The target is a YtkA-like domain-containing protein from Pseudobdellovibrionaceae.

Target sequence: MKNLIFALVFCFSISSLAHEGHHDAPGMVQAPKGGVIKSLEESHIEVVAKGNEVKVYLYSKDLKPADASRFKIKLSAELPRAKKKEALEFKANGNVLESSFDAKGAHRYTLIVNISDSVSGHDDVLKFTVEPRK

Starting nanobody (VHH), numbered sequentially along the chain: QVQLQESGGGLVQPGGSLRLSCTASESISKFNFMGWYRQISGKERELVARINIGDGSTDYSDSVKGRFTITRDNTKNTVYLQMNSLKRGDTAVYYCNAVLKTKYSIEAIWGQGTQVTVSS

In silico complex, binder last:
Amino acid sequence: MKNLIFALVFCFSISSLAHEGHHDAPGMVQAPKGGVIKSLEESHIEVVAKGNEVKVYLYSKDLKPADASRFKIKLSAELPRAKKKEALEFKANGNVLESSFDAKGAHRYTLIVNISDSVSGHDDVLKFTVEPRK
Amino acid sequence: QVQLQESGGGLVQPGGSLRLSCTASESISKFNFMGWYRQISGKERELVARINIGDGSTDYSDSVKGRFTITRDNTKNTVYLQMNSLKRGDTAVYYCNAVLKTKYSIEAIWGQGTQVTVSS
Repeated sequence: MKNLIFALVFCFSISSLAHEGHHDAPGMVQAPKGGVIKSLEESHIEVVAKGNEVKVYLYSKDLKPADASRFKIKLSAELPRAKKKEALEFKANGNVLESSFDAKGAHRYTLIVNISDSVSGHDDVLKFTVEPRK
Repeated sequence: QVQLQESGGGLVQPGGSLRLSCTASESISKFNFMGWYRQISGKERELVARINIGDGSTDYSDSVKGRFTITRDNTKNTVYLQMNSLKRGDTAVYYCNAVLKTKYSIEAIWGQGTQVTVSS
């Protein structure tokens, strides 16, 4: 009985109800466009995909728009079970990269962002699962 | 590898003028954009002025409009920043930038920077 009481007190004291991994959790960043956002050392990258359309948004650390000219960027996509990536053409307009990818009826694919941020000096590879049919 | 070399920085009084130069180690016609950013001490690097190498159109930050002018000379592989009516708030390290865009990639290239100090 004493051990169960201590276990319950410790769980409640940790505030497990408050830590469900939603918005406002420490280290969580809210996606300004409602997409999937991933953080780098000095920037954030958000992917918004709708049908064949793919948009990649670039942000500084404080979530202000970061111009594409700050970065070195390549985009590619990989279908499930495919052994090779396909390079994606894109146009950059300010902080937005605009691209498209036809998944050819697949339920999902991986968008791969190869990025170097001139502010951090780091090279990164980000992978996003995209569901074009959602 | 393409290199960018800045020159023309220095110490100037408020209300004075400076002209920055940025010379590329290759033809600038290969770039989509060239421009100038600055880093004021304690702040992030910010855009000052940018020129589209293809069509010559320009873009300026609000803080420098009407005072700064970006130009290019393709025959000298050089971009210039004419800075007039300088203020103490223009004190910063000024960086040359060049952007190469392909269908598949963006590449940003930076110079090492040149100090501009506006002080009496």

All the structures and outcomes here are model predictions, and none has been measured in the lab.

Looking at R50→V, the predicted binding verdict is unfavorable. In the starting design, R50 in the binder's CDR2 forms a salt bridge with D67 in a target loop. Valine is short and uncharged, and with it the model cannot place the binder reliably, which suggests that the charge pair helps anchor the complex. The starting design remains the running best.

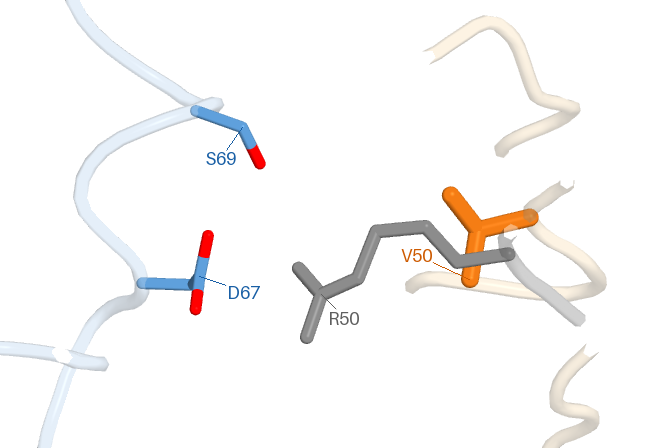
R50→V near target D67 and S69, with the old side chain in gray, the new one in orange and target residues in blue. The close-ups each come from a single predicted structure, whose polar contacts are dashed; only those that persist from model to model count as bonds in the text.

According to the prediction, the N97→K + Y104→F + I106→A mutant binds worse than the running best. All three positions are in the binder's CDR3. N97 only grazes target S69, Y104 lies against target A87, L88 and E89 and hydrogen-bonds to E89, and I106 packs against target A68 and F90. The mutant adds a charge, removes a hydroxyl and trims a hydrophobic side chain all at once. Its binding mode is uncertain, and this result cannot assign the blame.

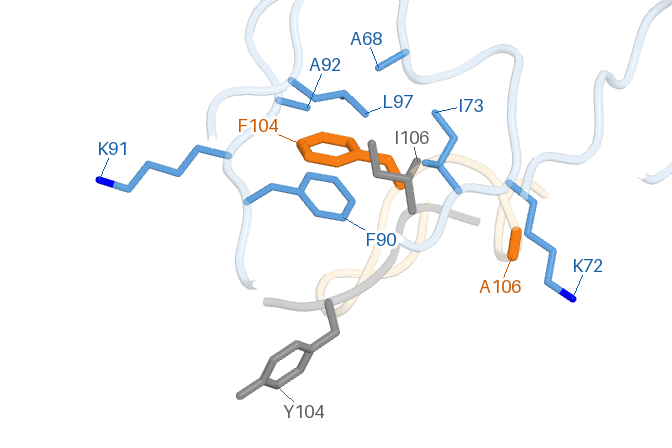
Y104→F + I106→A laid onto the earlier design's pose, with target residues including A68, I73 and F90.

With V99→F, the binder is predicted to hold the target about as firmly as before. The valine in CDR3 touches S69 in a target helix, and the larger ring reaches A68 as well. Nearby, binder K101 picks up contacts with target F90 and K91. There seems to be room for an aromatic here, but the extra contact brings no clear benefit, so the mutation is set aside.

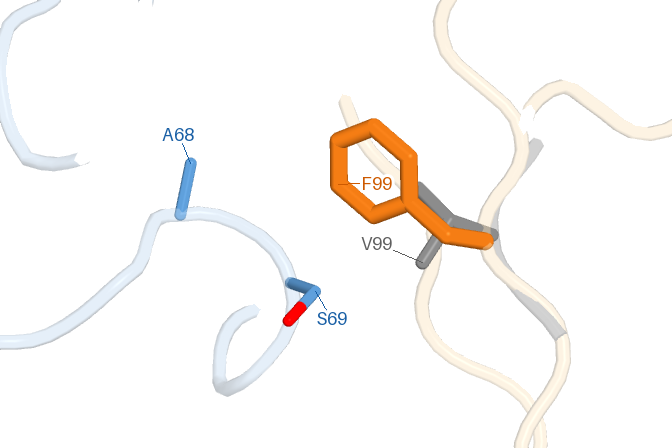
V99→F beside target A68 and S69.

The complex formed by the target and the binder bearing I106→F is likely looser than with the running best. Besides packing against target A68 and F90, binder I106 makes a backbone-to-backbone hydrogen bond with I73 in a target strand. Phenylalanine keeps the hydrophobic character but yields no dependable pose. My guess is that a rigid ring is too bulky where the two backbones come so close.

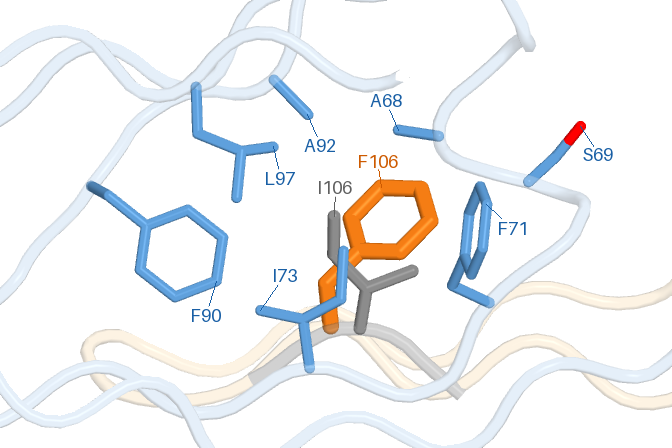
I106→F among target A68, F71, I73, F90 and A92.

For the I106→A mutant, the computed result is a loss of binding relative to the running best. Alanine can still make a backbone hydrogen bond in principle, but it offers much less surface to target A68 and F90, and the docking becomes uncertain. With the surrounding binder residues as they are, shrinking this side chain probably leaves the hydrophobic patch underfilled.

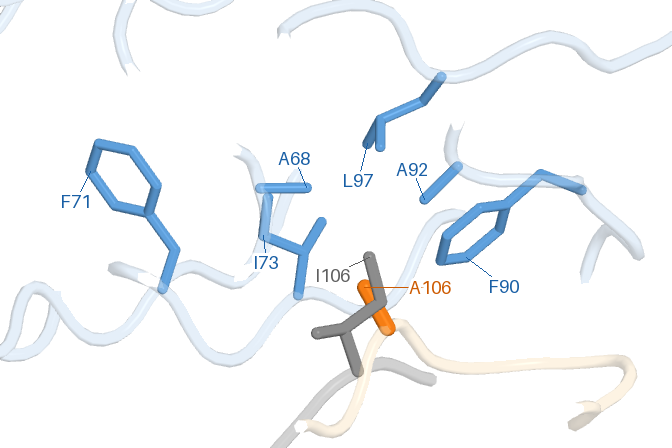
I106→A with target A68, I73 and F90 among the residues around it.

Note that K103→M is expected to weaken the complex. K103, in the binder's CDR3, rests against target E89, and its backbone hydrogen-bonds to that of target F90. Methionine is similarly long and flexible but neutral, and the model no longer settles on a pose. That points to the positive charge beside E89 as the useful feature. The starting design is still the running best.

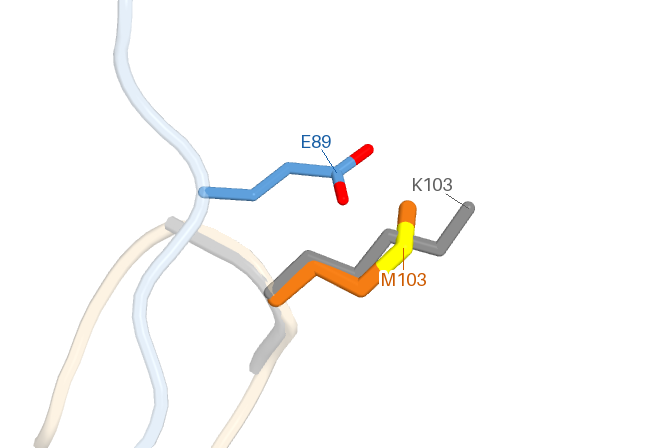
K103→M next to target E89.

Looking at Y104→F alone, the predicted verdict is neutral. The binder's ring still covers target A87, L88 and E89, while the hydrogen bond to E89 goes with the hydroxyl. Binder I106 also gains a contact with target A92. The ring appears to do the useful work at 104, but with no clear gain the tyrosine stays.

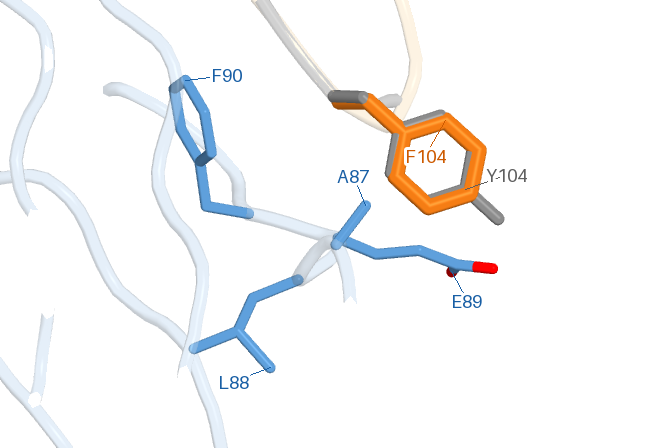
Y104→F against the target loop from A87 to F90.

According to the prediction, the V99→F + K101→L + I106→A mutant binds better than the running best. Binder F99 now spans target A68, S69 and A92, where valine reached only S69. Binder K101 had packed against target A92 and hydrogen-bonded to its backbone, whereas leucine lies against target F90 and K91. Binder A106 gives up target A68 but keeps F90 and the backbone bond to I73. Elsewhere, binder N97 gains a hydrogen bond to the backbone of target S69, while binder K103 loses its backbone bond to F90 and Y104 its bond to E89.

On their own, V99→F is neutral and I106→A is a loss, so context matters. Plausibly F99 and L101 take over the hydrophobic packing that isoleucine supplied. K101→L is not tested alone, however, so the credit belongs to the combination. All three mutations carry forward as the new running best.

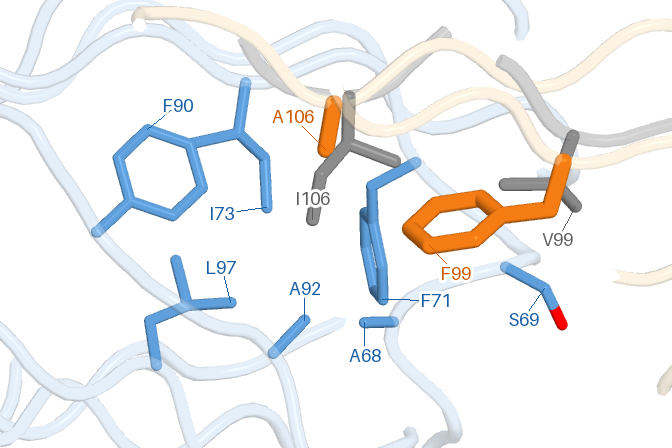
I106→A + V99→F, with target residues including A68, S69, F90 and A92.

With S105→R, the modelled hold on the target is essentially unchanged. This CDR3 position of the binder touches target K74 as either serine or arginine. Placing a positive charge beside a lysine might seem costly, but both side chains are flexible and may simply point their charges apart. Arginine finds no new partner, and serine is retained.

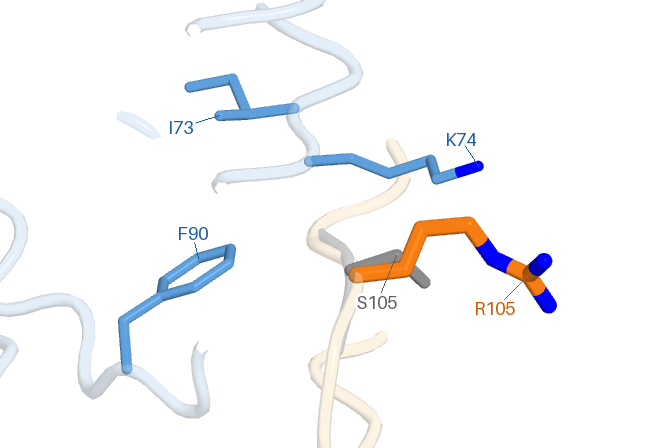
S105→R near target I73, K74 and F90.

The complex with the binder bearing K103→N is predicted to be much looser than with the running best. In the current design, binder K103 both packs against target E89 and forms a salt bridge with it. Asparagine is polar but has neither the charge nor the reach, and no convincing pose emerges. As with methionine, losing the charge next to E89 is a likely cause.

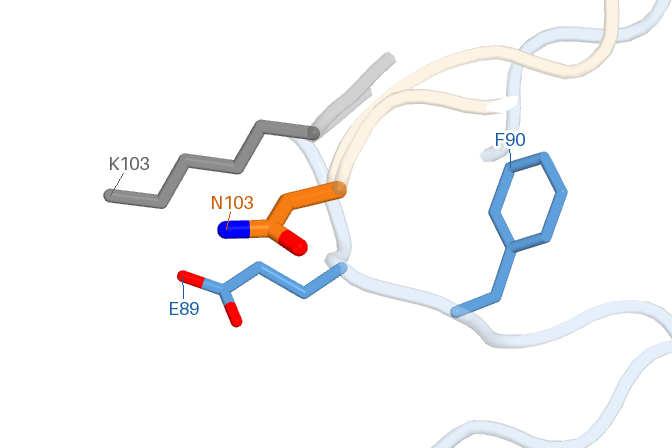
K103→N near target E89 and F90.

For the A106→T mutant, the computed result is a gain in binding over the running best. Threonine preserves the binder's backbone bond to target I73 and its packing against target F90, and adds side-chain hydrogen bonds to the backbone of target F71 and I73. This suits a spot where a strand edge lies beside a hydrophobic patch: a compact side chain can offer a hydroxyl to one and a methyl to the other. The mutation joins the running best.

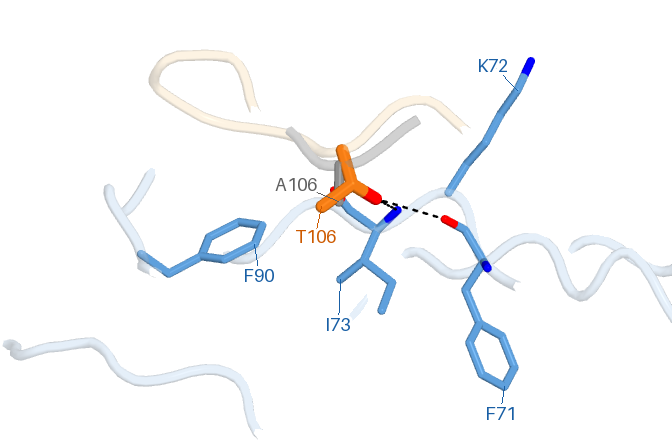
A106→T beside target F71, K72, I73 and F90.

Note that A108→W is expected to weaken the complex substantially. Binder A108, in CDR3, only brushes target S69, R70, F71 and S118. Tryptophan packs against target F71, K72 and S116 and hydrogen-bonds to the F71 backbone, and binder K103 regains its backbone bond to target F90.

The cost shows up elsewhere. Binder Y37 and N97 lose their hydrogen bonds to the backbone of target R70 and S69, respectively, and binder L47 comes off target D67. The large ring probably props the binder away from the target's helical region, so alanine stays.

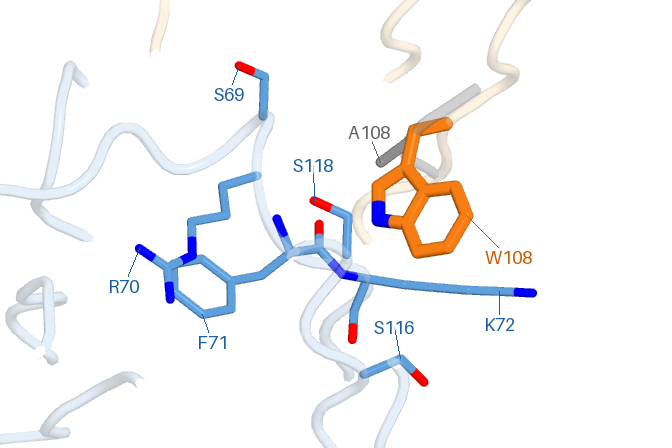
A108→W among target S69, R70, F71, K72, S116 and S118.

Looking at K30→S + F99→L + T106→I, the predicted verdict is strongly unfavorable. Binder K30, in CDR1, has no persistent contact with the target. Leucine at 99 replaces the ring that covers target A68, S69 and A92, and isoleucine at 106 removes the hydroxyl that bonds to the backbone of target F71 and I73. The resulting pose is unreliable. The two CDR3 changes are the natural suspects, but their effects cannot be separated, and isoleucine is compatible with the starting design's interface.

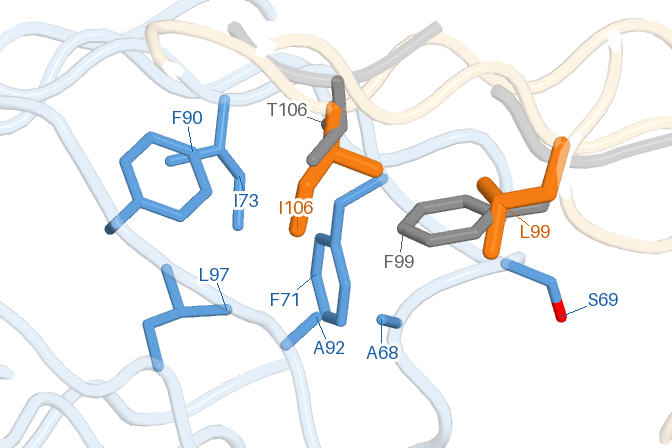
T106→I + F99→L, with target residues including A68, S69, F71, I73 and F90.

According to the prediction, the R50→P + Y104→R + S105→K mutant binds far worse than the running best. Proline removes the binder's salt bridge to target D67 and constrains the CDR2 backbone. Arginine replaces the ring lying on target A87, L88 and E89, and lysine puts a positive charge next to target K74. The model finds no trustworthy arrangement. The earlier single mutants make position 50 a stronger suspect than 105, though none of these substitutions is isolated.

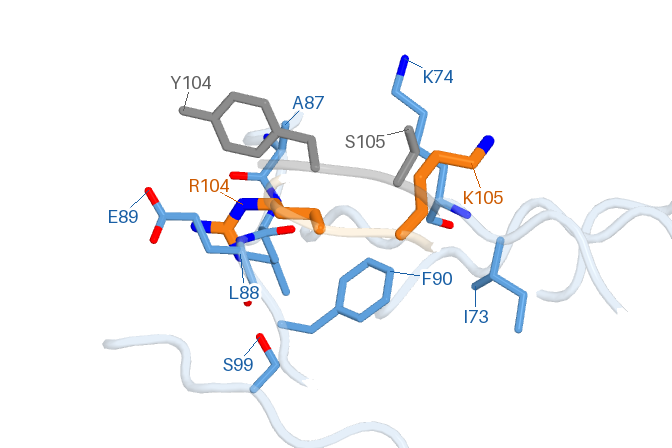
Y104→R + S105→K laid onto the earlier design's pose, near target K74, A87, L88 and E89.

With T106→K, the binder is predicted to hold the target much less firmly. Lysine takes away the hydroxyl that engages the backbone of target F71 and I73 and brings a long, charged side chain toward target F90. With the binding mode left unresolved, I can only infer that this snug, partly hydrophobic site has trouble accommodating the length and charge. Threonine stays.

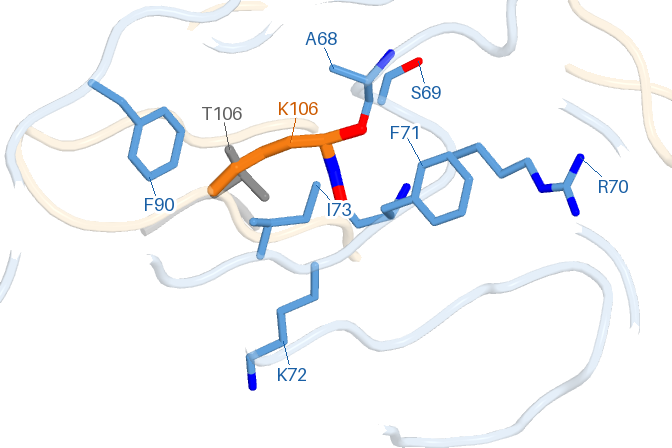
T106→K near target F71, K72, I73 and F90.

The complex formed with the binder bearing T102→S is likely tighter than with the running best. Neither threonine nor serine at this CDR3 position makes a lasting contact with the target, so the contacts do not explain the gain. Removing a methyl might let the loop settle more easily between binder L101 and K103, but that is speculation. The mutation is carried forward.

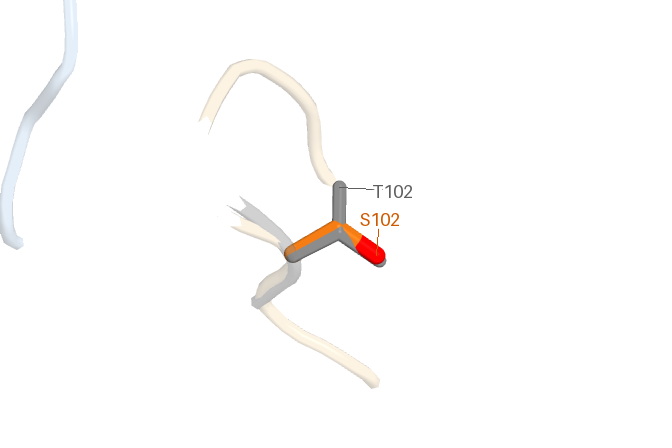
T102→S, with no target residue close enough to be drawn.

For the K103→Y mutant, the computed result is a large loss of binding relative to the running best. Tyrosine packs against target E89, just as the binder's lysine does, so the contacts alone do not account for the drop. No salt bridge appears at this position in the current pose, but methionine, asparagine and tyrosine all remove the positive charge and all fare worse. Attraction to E89 remains a reasonable inference, and lysine is kept.

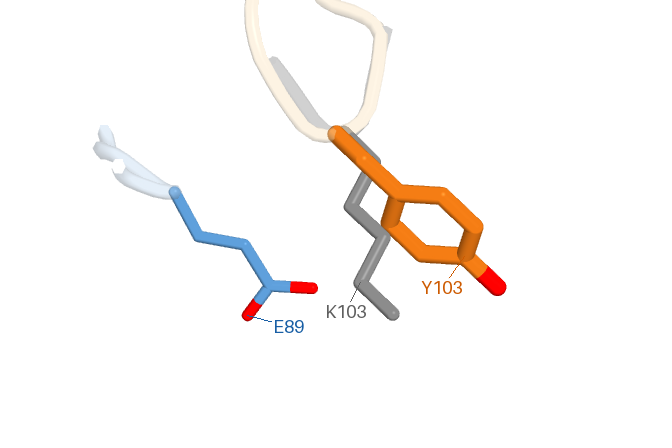
K103→Y beside target E89.

The best design overall is the starting nanobody with V99→F + K101→L + T102→S + I106→T. Its interface is modelled with confidence, and it is predicted to bind far better than the start.

Final sequence: QVQLQESGGGLVQPGGSLRLSCTASESISKFNFMGWYRQISGKERELVARINIGDGSTDYSDSVKGRFTITRDNTKNTVYLQMNSLKRGDTAVYYCNAFLLSKYSTEAIWGQGTQVTVSS

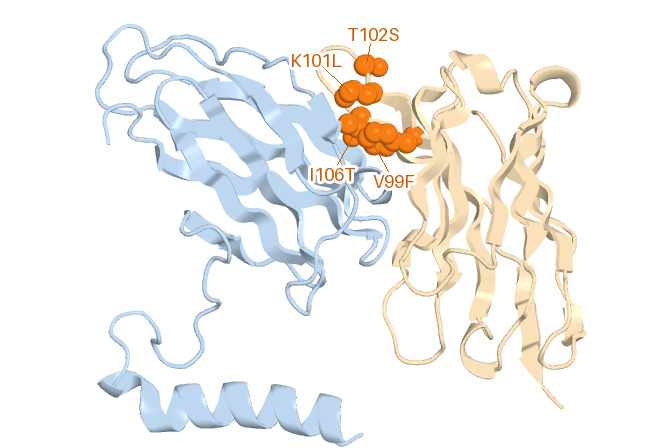
The whole final complex, with the target in pale blue, the binder in pale orange and the side chains that differ from the start as orange spheres.

For this target, the predictions favor a CDR3 that combines hydrophobic packing with hydrogen bonds to the target's backbone. Binder F99 covers target A68, S69 and A92, and binder L101 lies against target F90 and K91, a pair supported only as part of a combination. With those in place, threonine is the best residue tried at binder 106, bonding to target F71 and I73 while touching F90. At binder 104, either tyrosine or phenylalanine serves against the A87 to E89 loop. Serine is preferred at 102 for unclear reasons, and 105 accepts serine or arginine.

The predictions also favor keeping the binder's positive charges at R50, opposite target D67, and K103, opposite target E89. Supporting contacts come from binder N97 at target S69 and from the framework: Y37 at target S69 and R70, E44 at R70, L47 at D67 and W110 at S118. The changes to avoid are neutral replacements at binder 50 or 103, large or charged side chains at 106, alanine at 106 without compensating changes nearby, and bulk at 108, where new local contacts come at the expense of the surrounding interface.